Substitutions in an antibody Fv against a Sporosarcina general stress protein

The starting design is an antibody Fv modelled against an acidic, largely helical face of a general stress protein from Sporosarcina newyorkensis, possibly a single domain of it. All structures and binding effects described here come from computer prediction, not from experiment.

Target sequence: MHEIFTTEQWEDLLDQSNEVPILLMKHSSTCPISLAAFDAFQRVETDLPKYYLIVQKSRPLSREIEGDLQIRHESPQLFLMKNGNVVWQATHYSIREPAITHAIQEHYA

Starting design: VH: QVQLVESGGGLVKPGGSLRLSCVSSGFTLEKHAMSWVRQAPGGGLEWVANIYRFFGLKYYVDSVKGRFTSSRDNTKNSLFLQLNSLRAEDTGIYYCTRRKRDDGNWGQGTLVTVSS VL: DVVLTQSPLSLPVILGQPASISCRSSQSLDNGGRRRSLNWFQQRPGQSPRRLIYKISNRDSGVPERFSGSGSGTDFTLEISRVEAEDVGIYYCMQRFQRPYTFGQGTKVEIK

Modelled complex:
Amino acid sequence: MHEIFTTEQWEDLLDQSNEVPILLMKHSSTCPISLAAFDAFQRVETDLPKYYLIVQKSRPLSREIEGDLQIRHESPQLFLMKNGNVVWQATHYSIREPAITHAIQEHYA
Amino acid sequence: QVQLVESGGGLVKPGGSLRLSCVSSGFTLEKHAMSWVRQAPGGGLEWVANIYRFFGLKYYVDSVKGRFTSSRDNTKNSLFLQLNSLRAEDTGIYYCTRRKRDDGNWGQGTLVTVSS
Amino acid sequence: DVVLTQSPLSLPVILGQPASISCRSSQSLDNGGRRRSLNWFQQRPGQSPRRLIYKISNRDSGVPERFSGSGSGTDFTLEISRVEAEDVGIYYCMQRFQRPYTFGQGTKVEIK
């Protein structure tokens, strides 16, 4: 998994999602719910690129993502992105290894 | 100061090959996605390729797919574009550029001429 | 493909006066807050292109404040509030909203 910090890295992720679906998590490093979600995300076995940002470290980036996607900010929040679009998301307790695996199978054939 | 210097252009017959180089300085190549853009003799610009940071991912415009291959050598701060099966339509100035929000400049470009 | 049409193609200007360049997209670049990448480039005589504006209205580092970008949907504008001699050259709009990424045909700005 790779951490992103900047708007330009976010632009590159959107562009990259035209080649292969990508996974991006907004992570709150001080929140137990987010730590559990982050652990589940790490355990998922996939060839898809996995990215994350830490909301407390990268608030301007988190706000730009909210504005670009027009999806209300949550943390934890996990996106599956394809062709510059969010095709699936999960928040809070919904970020579970089986849910993520199912979403990948549905959108990555 | 950020600099990009393209080289390797020249005159080649149709069906020929060239290898372009882009040497960077003033930044860490590994930390950026890179792109190739070309300019036709009439001034028209075409986005040719993207080379992403991770997973070996690359994008090529359809007109060059299967003929052009780009690669990077992070230890030499260098980006490469292999041009194969060249056509007259590939004639132009080839620029490399960094995918960065505040980078306002490209390299000077290298001229590729495909003529019989 | 998204076709970008620039107007005018040739723009004679007077030093110190404003100038405006239009870029029209064949498809909307506004998809409910999806990432909108309409950029503007300047190519001075004998030089390589340089990006001036990214994401419609954000100036690149070192770009003078006299340059501004605006627009939404299919209609975009680059404005120069007071033209200076160094502003001569060809200006291109460019979209990264969808592949293939495309440029307008260019607008040549020259001093009367």

Numbering runs sequentially along each chain. Binder residues are labelled VH or VL, and unlabelled residues belong to the target.

Basic side chains meet the acidic face: VH Arg99 pairs with Asp12 and Asp15, VL Arg96 with Glu11, VL Arg99 with Asp15 and Glu19, and VL Lys55 with Glu64 and Asp68. Asp15 also takes hydrogen bonds from VH Asn50, VH Tyr52 and VL Tyr101. Alongside, VH Phe54, Phe55 and Leu57 of CDR-H2 cover a less charged patch formed by His2, Gln16, Val20, Pro49 and Tyr51. Each mutant is built on, and compared with, the best design so far, called the baseline.

VL Arg35→His/Arg99→Asn is predicted to weaken binding. VL Arg35 only grazes Asp68, but VL Arg99, in CDR-L3, forms salt bridges with Asp15 and Glu19. The mutant has no reliable pose. Removing two positive charges opposite an acidic surface is a plausible cause, though their effects cannot be separated.

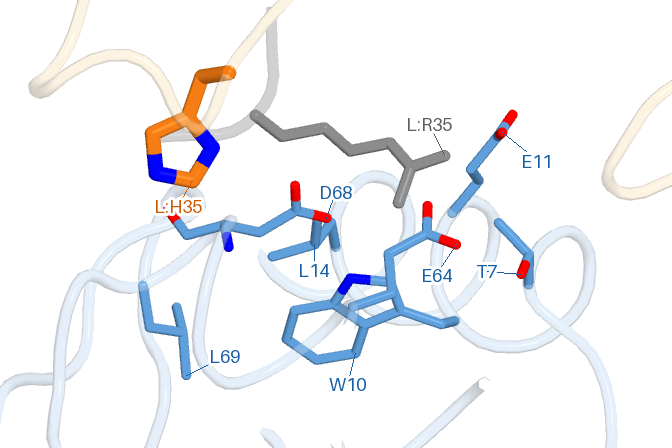
VL Arg35→His laid onto the earlier pose near Glu11, Glu64 and Asp68, with the old side chain gray, the new one orange and target residues blue. These views use one predicted model apiece and draw its polar contacts as dashes; only those that persist from model to model count as bonds in the text.

For VH Asn50→Gln/Phe54→Gly/Phe55→Asp, the predicted effect is unfavorable. The original residues supply a hydrogen bond to Asp15 and aromatic packing against His2, Pro49 and Tyr51. Glycine and aspartate offer little to replace those rings, which may be why the mutant cannot be placed with confidence.

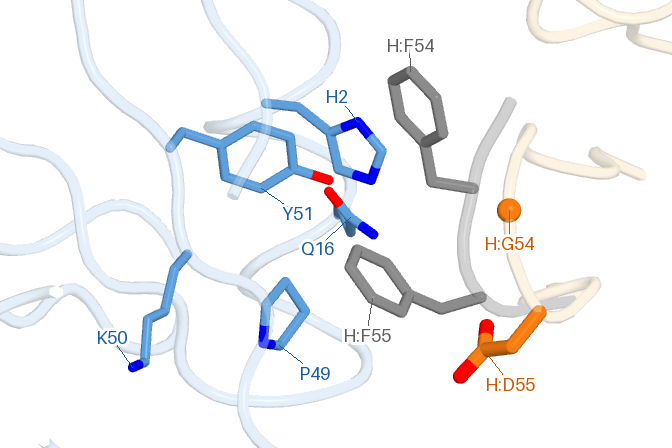
VH Phe54→Gly/Phe55→Asp laid onto the earlier pose beside His2, Pro49 and Tyr51.

With VH Phe54→Gly/Leu57→Asp/Tyr59→His, the model predicts impaired binding. The substitutions remove the ring against His2, put a carboxylate where leucine meets Gln16 and Val20, and alter a residue skimming Glu19. No dependable pose emerges, perhaps because packing is lost while negative charge is added near Glu19.

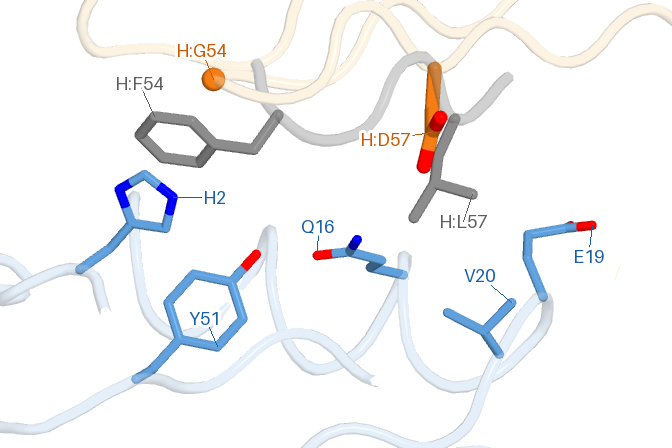
VH Phe54→Gly/Leu57→Asp with His2, Gln16, Glu19 and Val20.

VH Leu57→Ala registers as a possible loss of predicted affinity. This single change is enough to leave the pose uncertain. A methyl group probably cannot reach Gln16 and Val20 as leucine does, suggesting that the position needs nonpolar bulk.

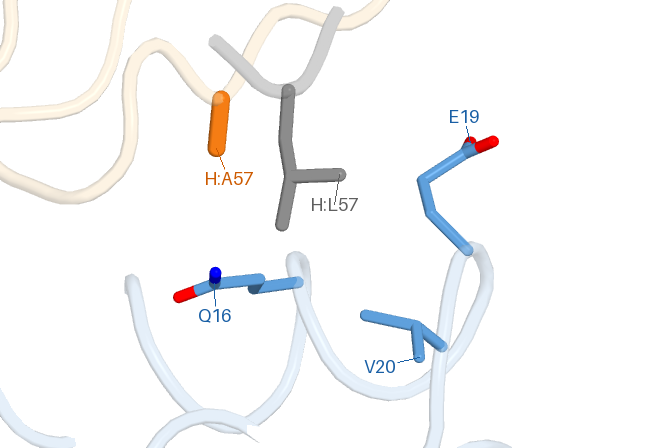
VH Leu57→Ala near Gln16, Glu19 and Val20.

VH Leu57→Ile/VL Arg35→Gln is predicted to perform better than the baseline. Isoleucine keeps the contacts with Gln16 and Val20 and adds Glu19, while VL Gln35 gives up a marginal contact with Asp68. Elsewhere, VH Arg101 reaches Thr7, and hydrogen bonds are lost from VH Asn50 and Tyr52 to Asp15 and from the VL Arg34 backbone to Asp68. The differently branched side chain may fit better, but neither substitution is tested alone. Both enter the baseline.

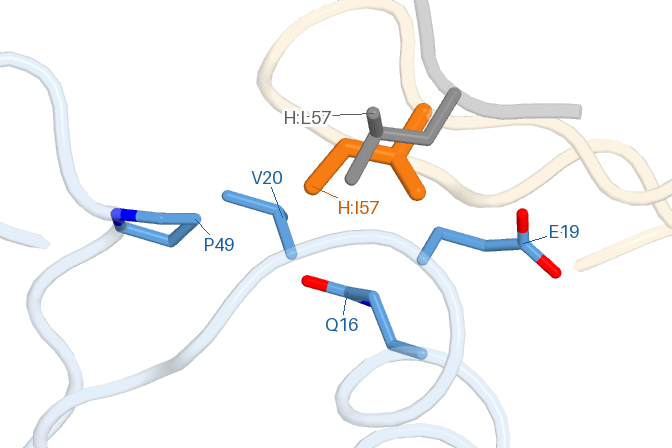
VH Leu57→Ile among Gln16, Glu19, Val20 and Pro49.

Bearing VH Tyr59→Phe, the binder is expected to bind far less strongly. In the baseline this CDR-H2 tyrosine rests against Glu19, and without its hydroxyl the pose becomes unreliable. A polar tip may suit the neighboring carboxylate, but no hydrogen bond is modelled there, so the contacts do not explain the size of the loss.

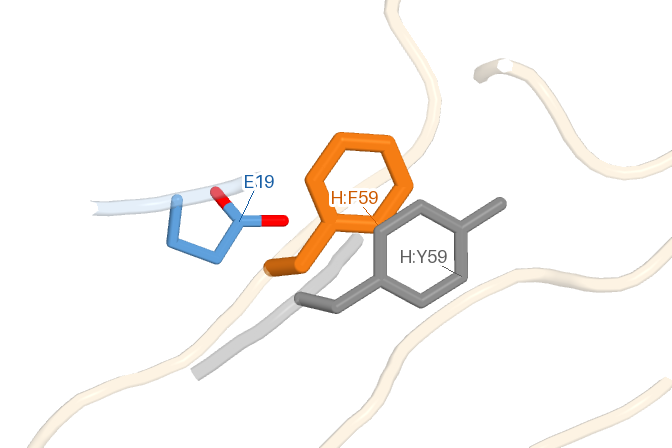
VH Tyr59→Phe beside Glu19.

VH Phe54→Ile/VL Gly32→Val has essentially no effect on predicted binding. VH Ile54 trades contact with His2 for Tyr51, and VL Val32 remains at the fringe of the interface. VL Gly33 gains backbone hydrogen bonds to Leu69 and Val86, and VH Asn50 regains its bond to Asp15. Extra contacts evidently need not yield a better design, and the baseline stays.

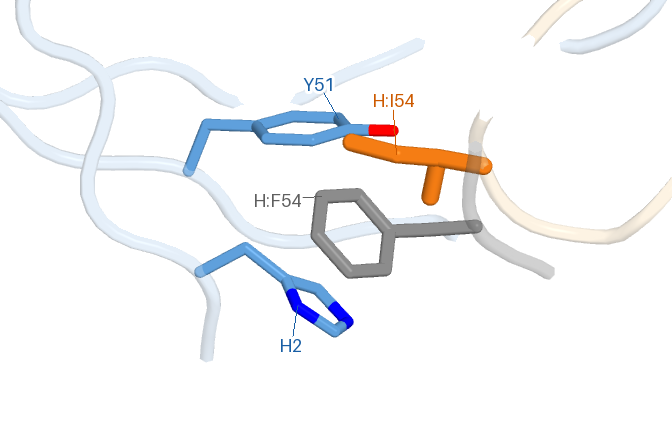
VH Phe54→Ile with His2 and Tyr51.

The computed effect of VH Tyr59→Arg/VL Gly32→Lys/VL Arg99→Asn is unfavorable. VH Tyr59 and VL Arg99 both engage Glu19 in the baseline, while VL Gly32 lies at the edge near Asp68. The mutant finds no convincing pose despite its greater positive charge, which suggests that placement matters more than net charge.

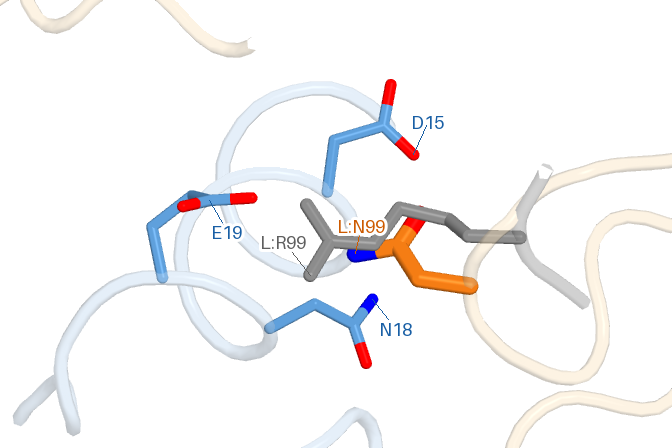
VL Arg99→Asn near Asp15, Asn18 and Glu19.

For VH Phe54→Leu/VL Arg99→His, the model predicts roughly unaltered binding. Leucine takes over the contact with His2. Histidine lies against Asn18 and Glu19 and replaces the salt bridge to Glu19 with a hydrogen bond. VL position 99 therefore seems able to manage without arginine if its replacement still engages these residues. Neither substitution is kept.

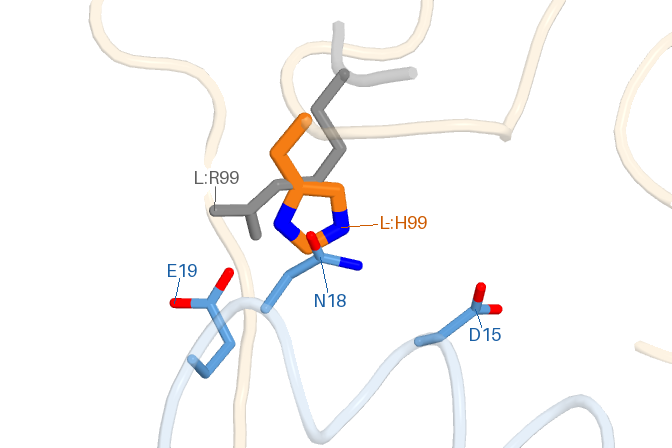
VL Arg99→His near Asp15, Asn18 and Glu19.

VH Phe55→Tyr registers as a possible large gain in predicted affinity. The ring keeps its contacts with His2, Pro49 and Tyr51, and the tyrosine adds a hydrogen bond to the backbone of Lys50, in a strand. VH Ile57 also reaches Pro49, while VH Lys100 loses its packing against Glu8. The hydroxyl probably anchors a ring that already fits well. This mutant becomes the baseline.

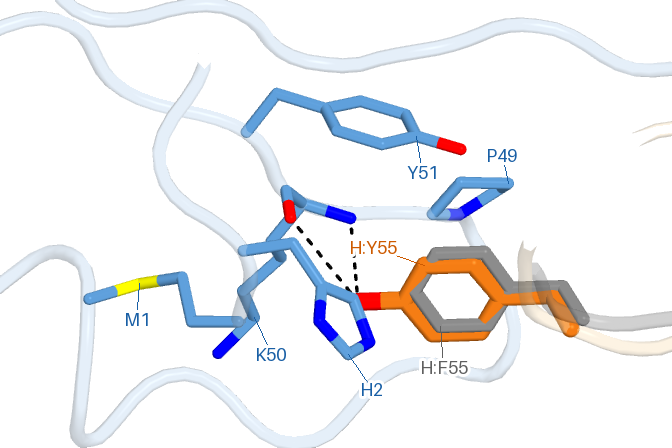
VH Phe55→Tyr with His2, Pro49, Lys50 and Tyr51.

VH Tyr55→Gly/VH Arg101→Asp/VL Arg34→Asn is predicted to perform worse than the baseline. Besides the tyrosine's contacts, it loses those of VH Arg101 in CDR-H3, including a hydrogen bond to Thr7 and a salt bridge to Glu64, and those of VL Arg34 with Gly84 and Asn85. None of the replacements holds a steady contact, and the Fv adopts a different pose, plausibly because several separate supports vanish together.

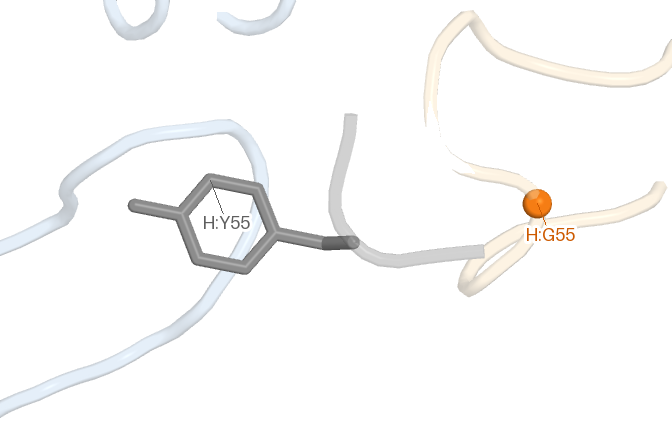
VH Tyr55→Gly with the old binder laid onto the new pose and no target residue close enough to draw.

Bearing VH Tyr52→His/VL Arg96→Thr, the binder is expected to bind less strongly. Histidine retains the packing against Asp15 and Gln16 and adds a hydrogen bond to Asp12. Threonine, however, makes no lasting contact where VL Arg96 pairs with Asp15, and the baseline's salt bridge from VL Arg36 to Asp68 also disappears. VH Asn50 and VL Arg99 pick up interactions with Asp15, apparently without making up the difference.

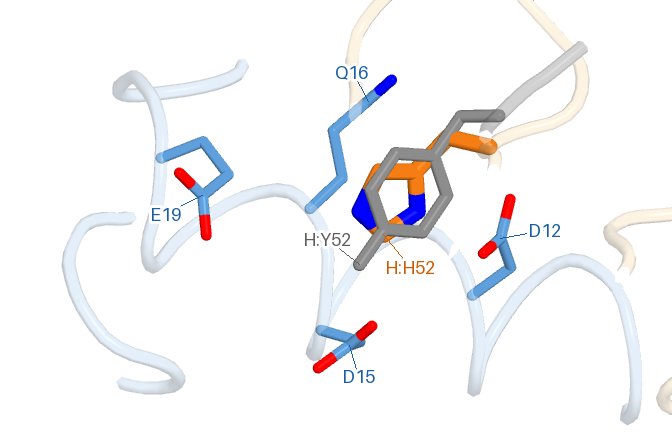
VH Tyr52→His beside Asp12, Asp15 and Gln16.

VH Arg53→Glu/Phe54→Tyr/Lys100→Glu improves predicted binding. VH Tyr54 stays against His2 and VH Glu100 remains peripheral near Glu8, while VH Glu53 sits close to the like-charged Asp12. These contacts do not explain the gain, which may come from changes elsewhere. VH Tyr52 bonds to Asp15 again, VL Ser37 bonds to Glu11, and framework residue VL Arg51 pairs with Glu8. In exchange, VH Ile57 leaves Val20, VH Tyr59 leaves Glu19, and VH Arg99 loses its bridge to Asp15. All three substitutions join the baseline, with no way to credit any one.

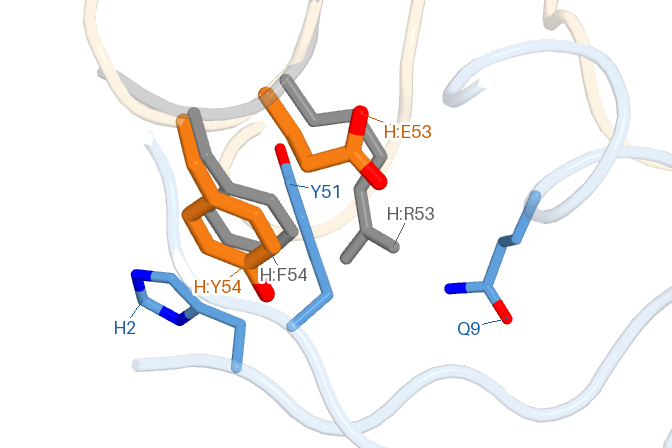
VH Arg53→Glu/Phe54→Tyr near His2, Gln9 and Tyr51.

For VH Tyr52→Leu/Tyr54→Phe/Arg99→His, the predicted effect is strongly unfavorable. In the baseline, VH Tyr52 lies across Asp12, Asp15 and Gln16 and bonds to Asp15, while VH Arg99 pairs with Asp12. The mutant has no trustworthy pose. Phenylalanine at VH position 54 contacts His2 in earlier designs, so the two changes facing the acidic helix are the likelier cause.

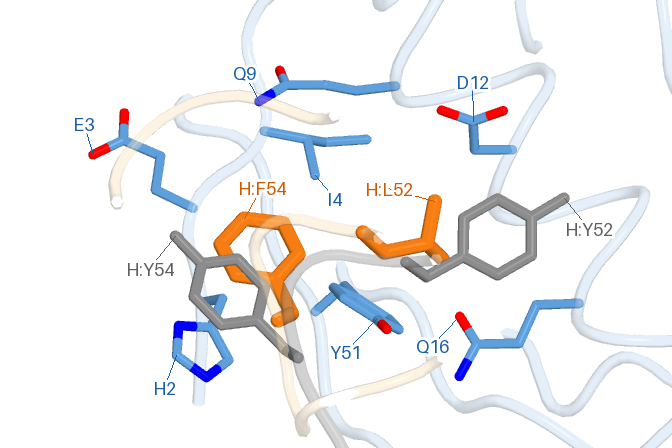
VH Tyr52→Leu/Tyr54→Phe with His2, Asp12, Gln16 and Tyr51.

With VH Ala33→Ser, the model predicts impaired binding. This CDR-H1 alanine only brushes Asp12, whereas serine forms a hydrogen bond to it. VH Asn50 also bonds to Asp15 and the close approach of VH Glu53 to Asp12 is relieved, but VL Ser37 loses its bond to Glu11. The mostly favorable-looking changes do not account for the result, and the alanine stays.

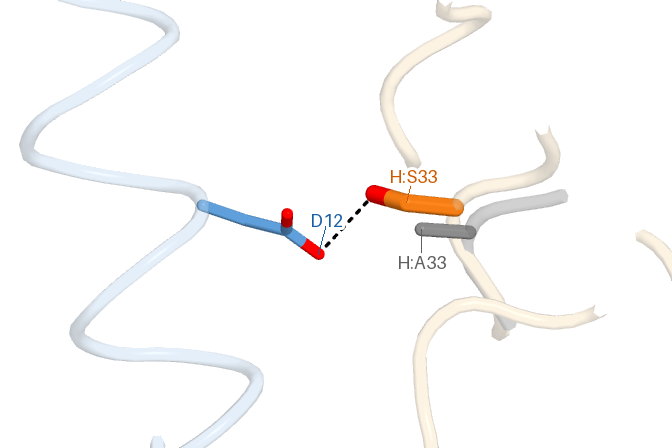
VH Ala33→Ser beside Asp12.

The best design overall carries VH Arg53→Glu/Phe54→Tyr/Phe55→Tyr/Leu57→Ile/Lys100→Glu and VL Arg35→Gln. It is predicted to bind far better than the starting design, with moderate confidence in its modelled interface.

Final design: VH: QVQLVESGGGLVKPGGSLRLSCVSSGFTLEKHAMSWVRQAPGGGLEWVANIYEYYGIKYYVDSVKGRFTSSRDNTKNSLFLQLNSLRAEDTGIYYCTRRERDDGNWGQGTLVTVSS VL: DVVLTQSPLSLPVILGQPASISCRSSQSLDNGGRQRSLNWFQQRPGQSPRRLIYKISNRDSGVPERFSGSGSGTDFTLEISRVEAEDVGIYYCMQRFQRPYTFGQGTKVEIK

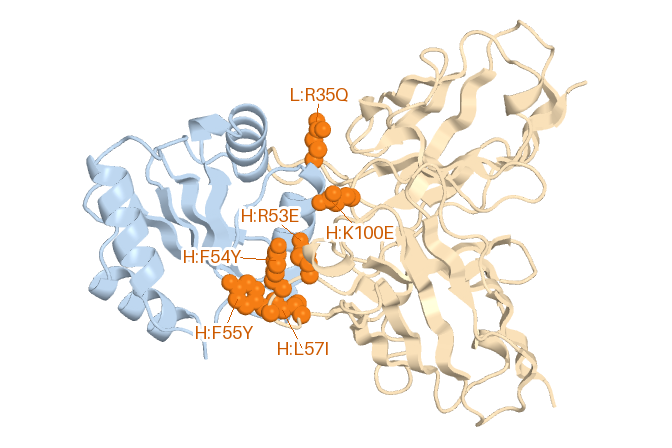
The whole final complex, with the target pale blue, the binder pale orange and side chains that differ from the start as orange spheres.

On the less charged patch, the predictions favor substantial side chains in CDR-H2. The clearest preference is tyrosine at VH position 55, packing against His2, Pro49 and Tyr51 while bonding to the Lys50 backbone. VH position 57 appears to need an aliphatic residue of leucine or isoleucine size against Gln16. VH position 54 seems more tolerant, accommodating either aromatic or large aliphatic residues.

On the acidic face, the predictions favor well-placed cations and hydrogen bond donors. VH Arg99 and VL Arg96 pair with Asp12, VL Arg51 with Glu8, and VL Lys55 with Glu64 and Asp68. VH Tyr52 and VL Tyr101 bond to Asp15, and VL position 99 engages Glu19 as arginine or histidine.

The predictions argue against alanine at VH position 57, phenylalanine at VH position 59 and serine at VH position 33, each unfavorable alone. Glycine or aspartate on the CDR-H2 packing surface and asparagine at VL position 99 also fare poorly, though only tested in combination. Peripheral positive charges appear expendable, and neither extra charge nor an extra hydrogen bond guarantees stronger predicted binding.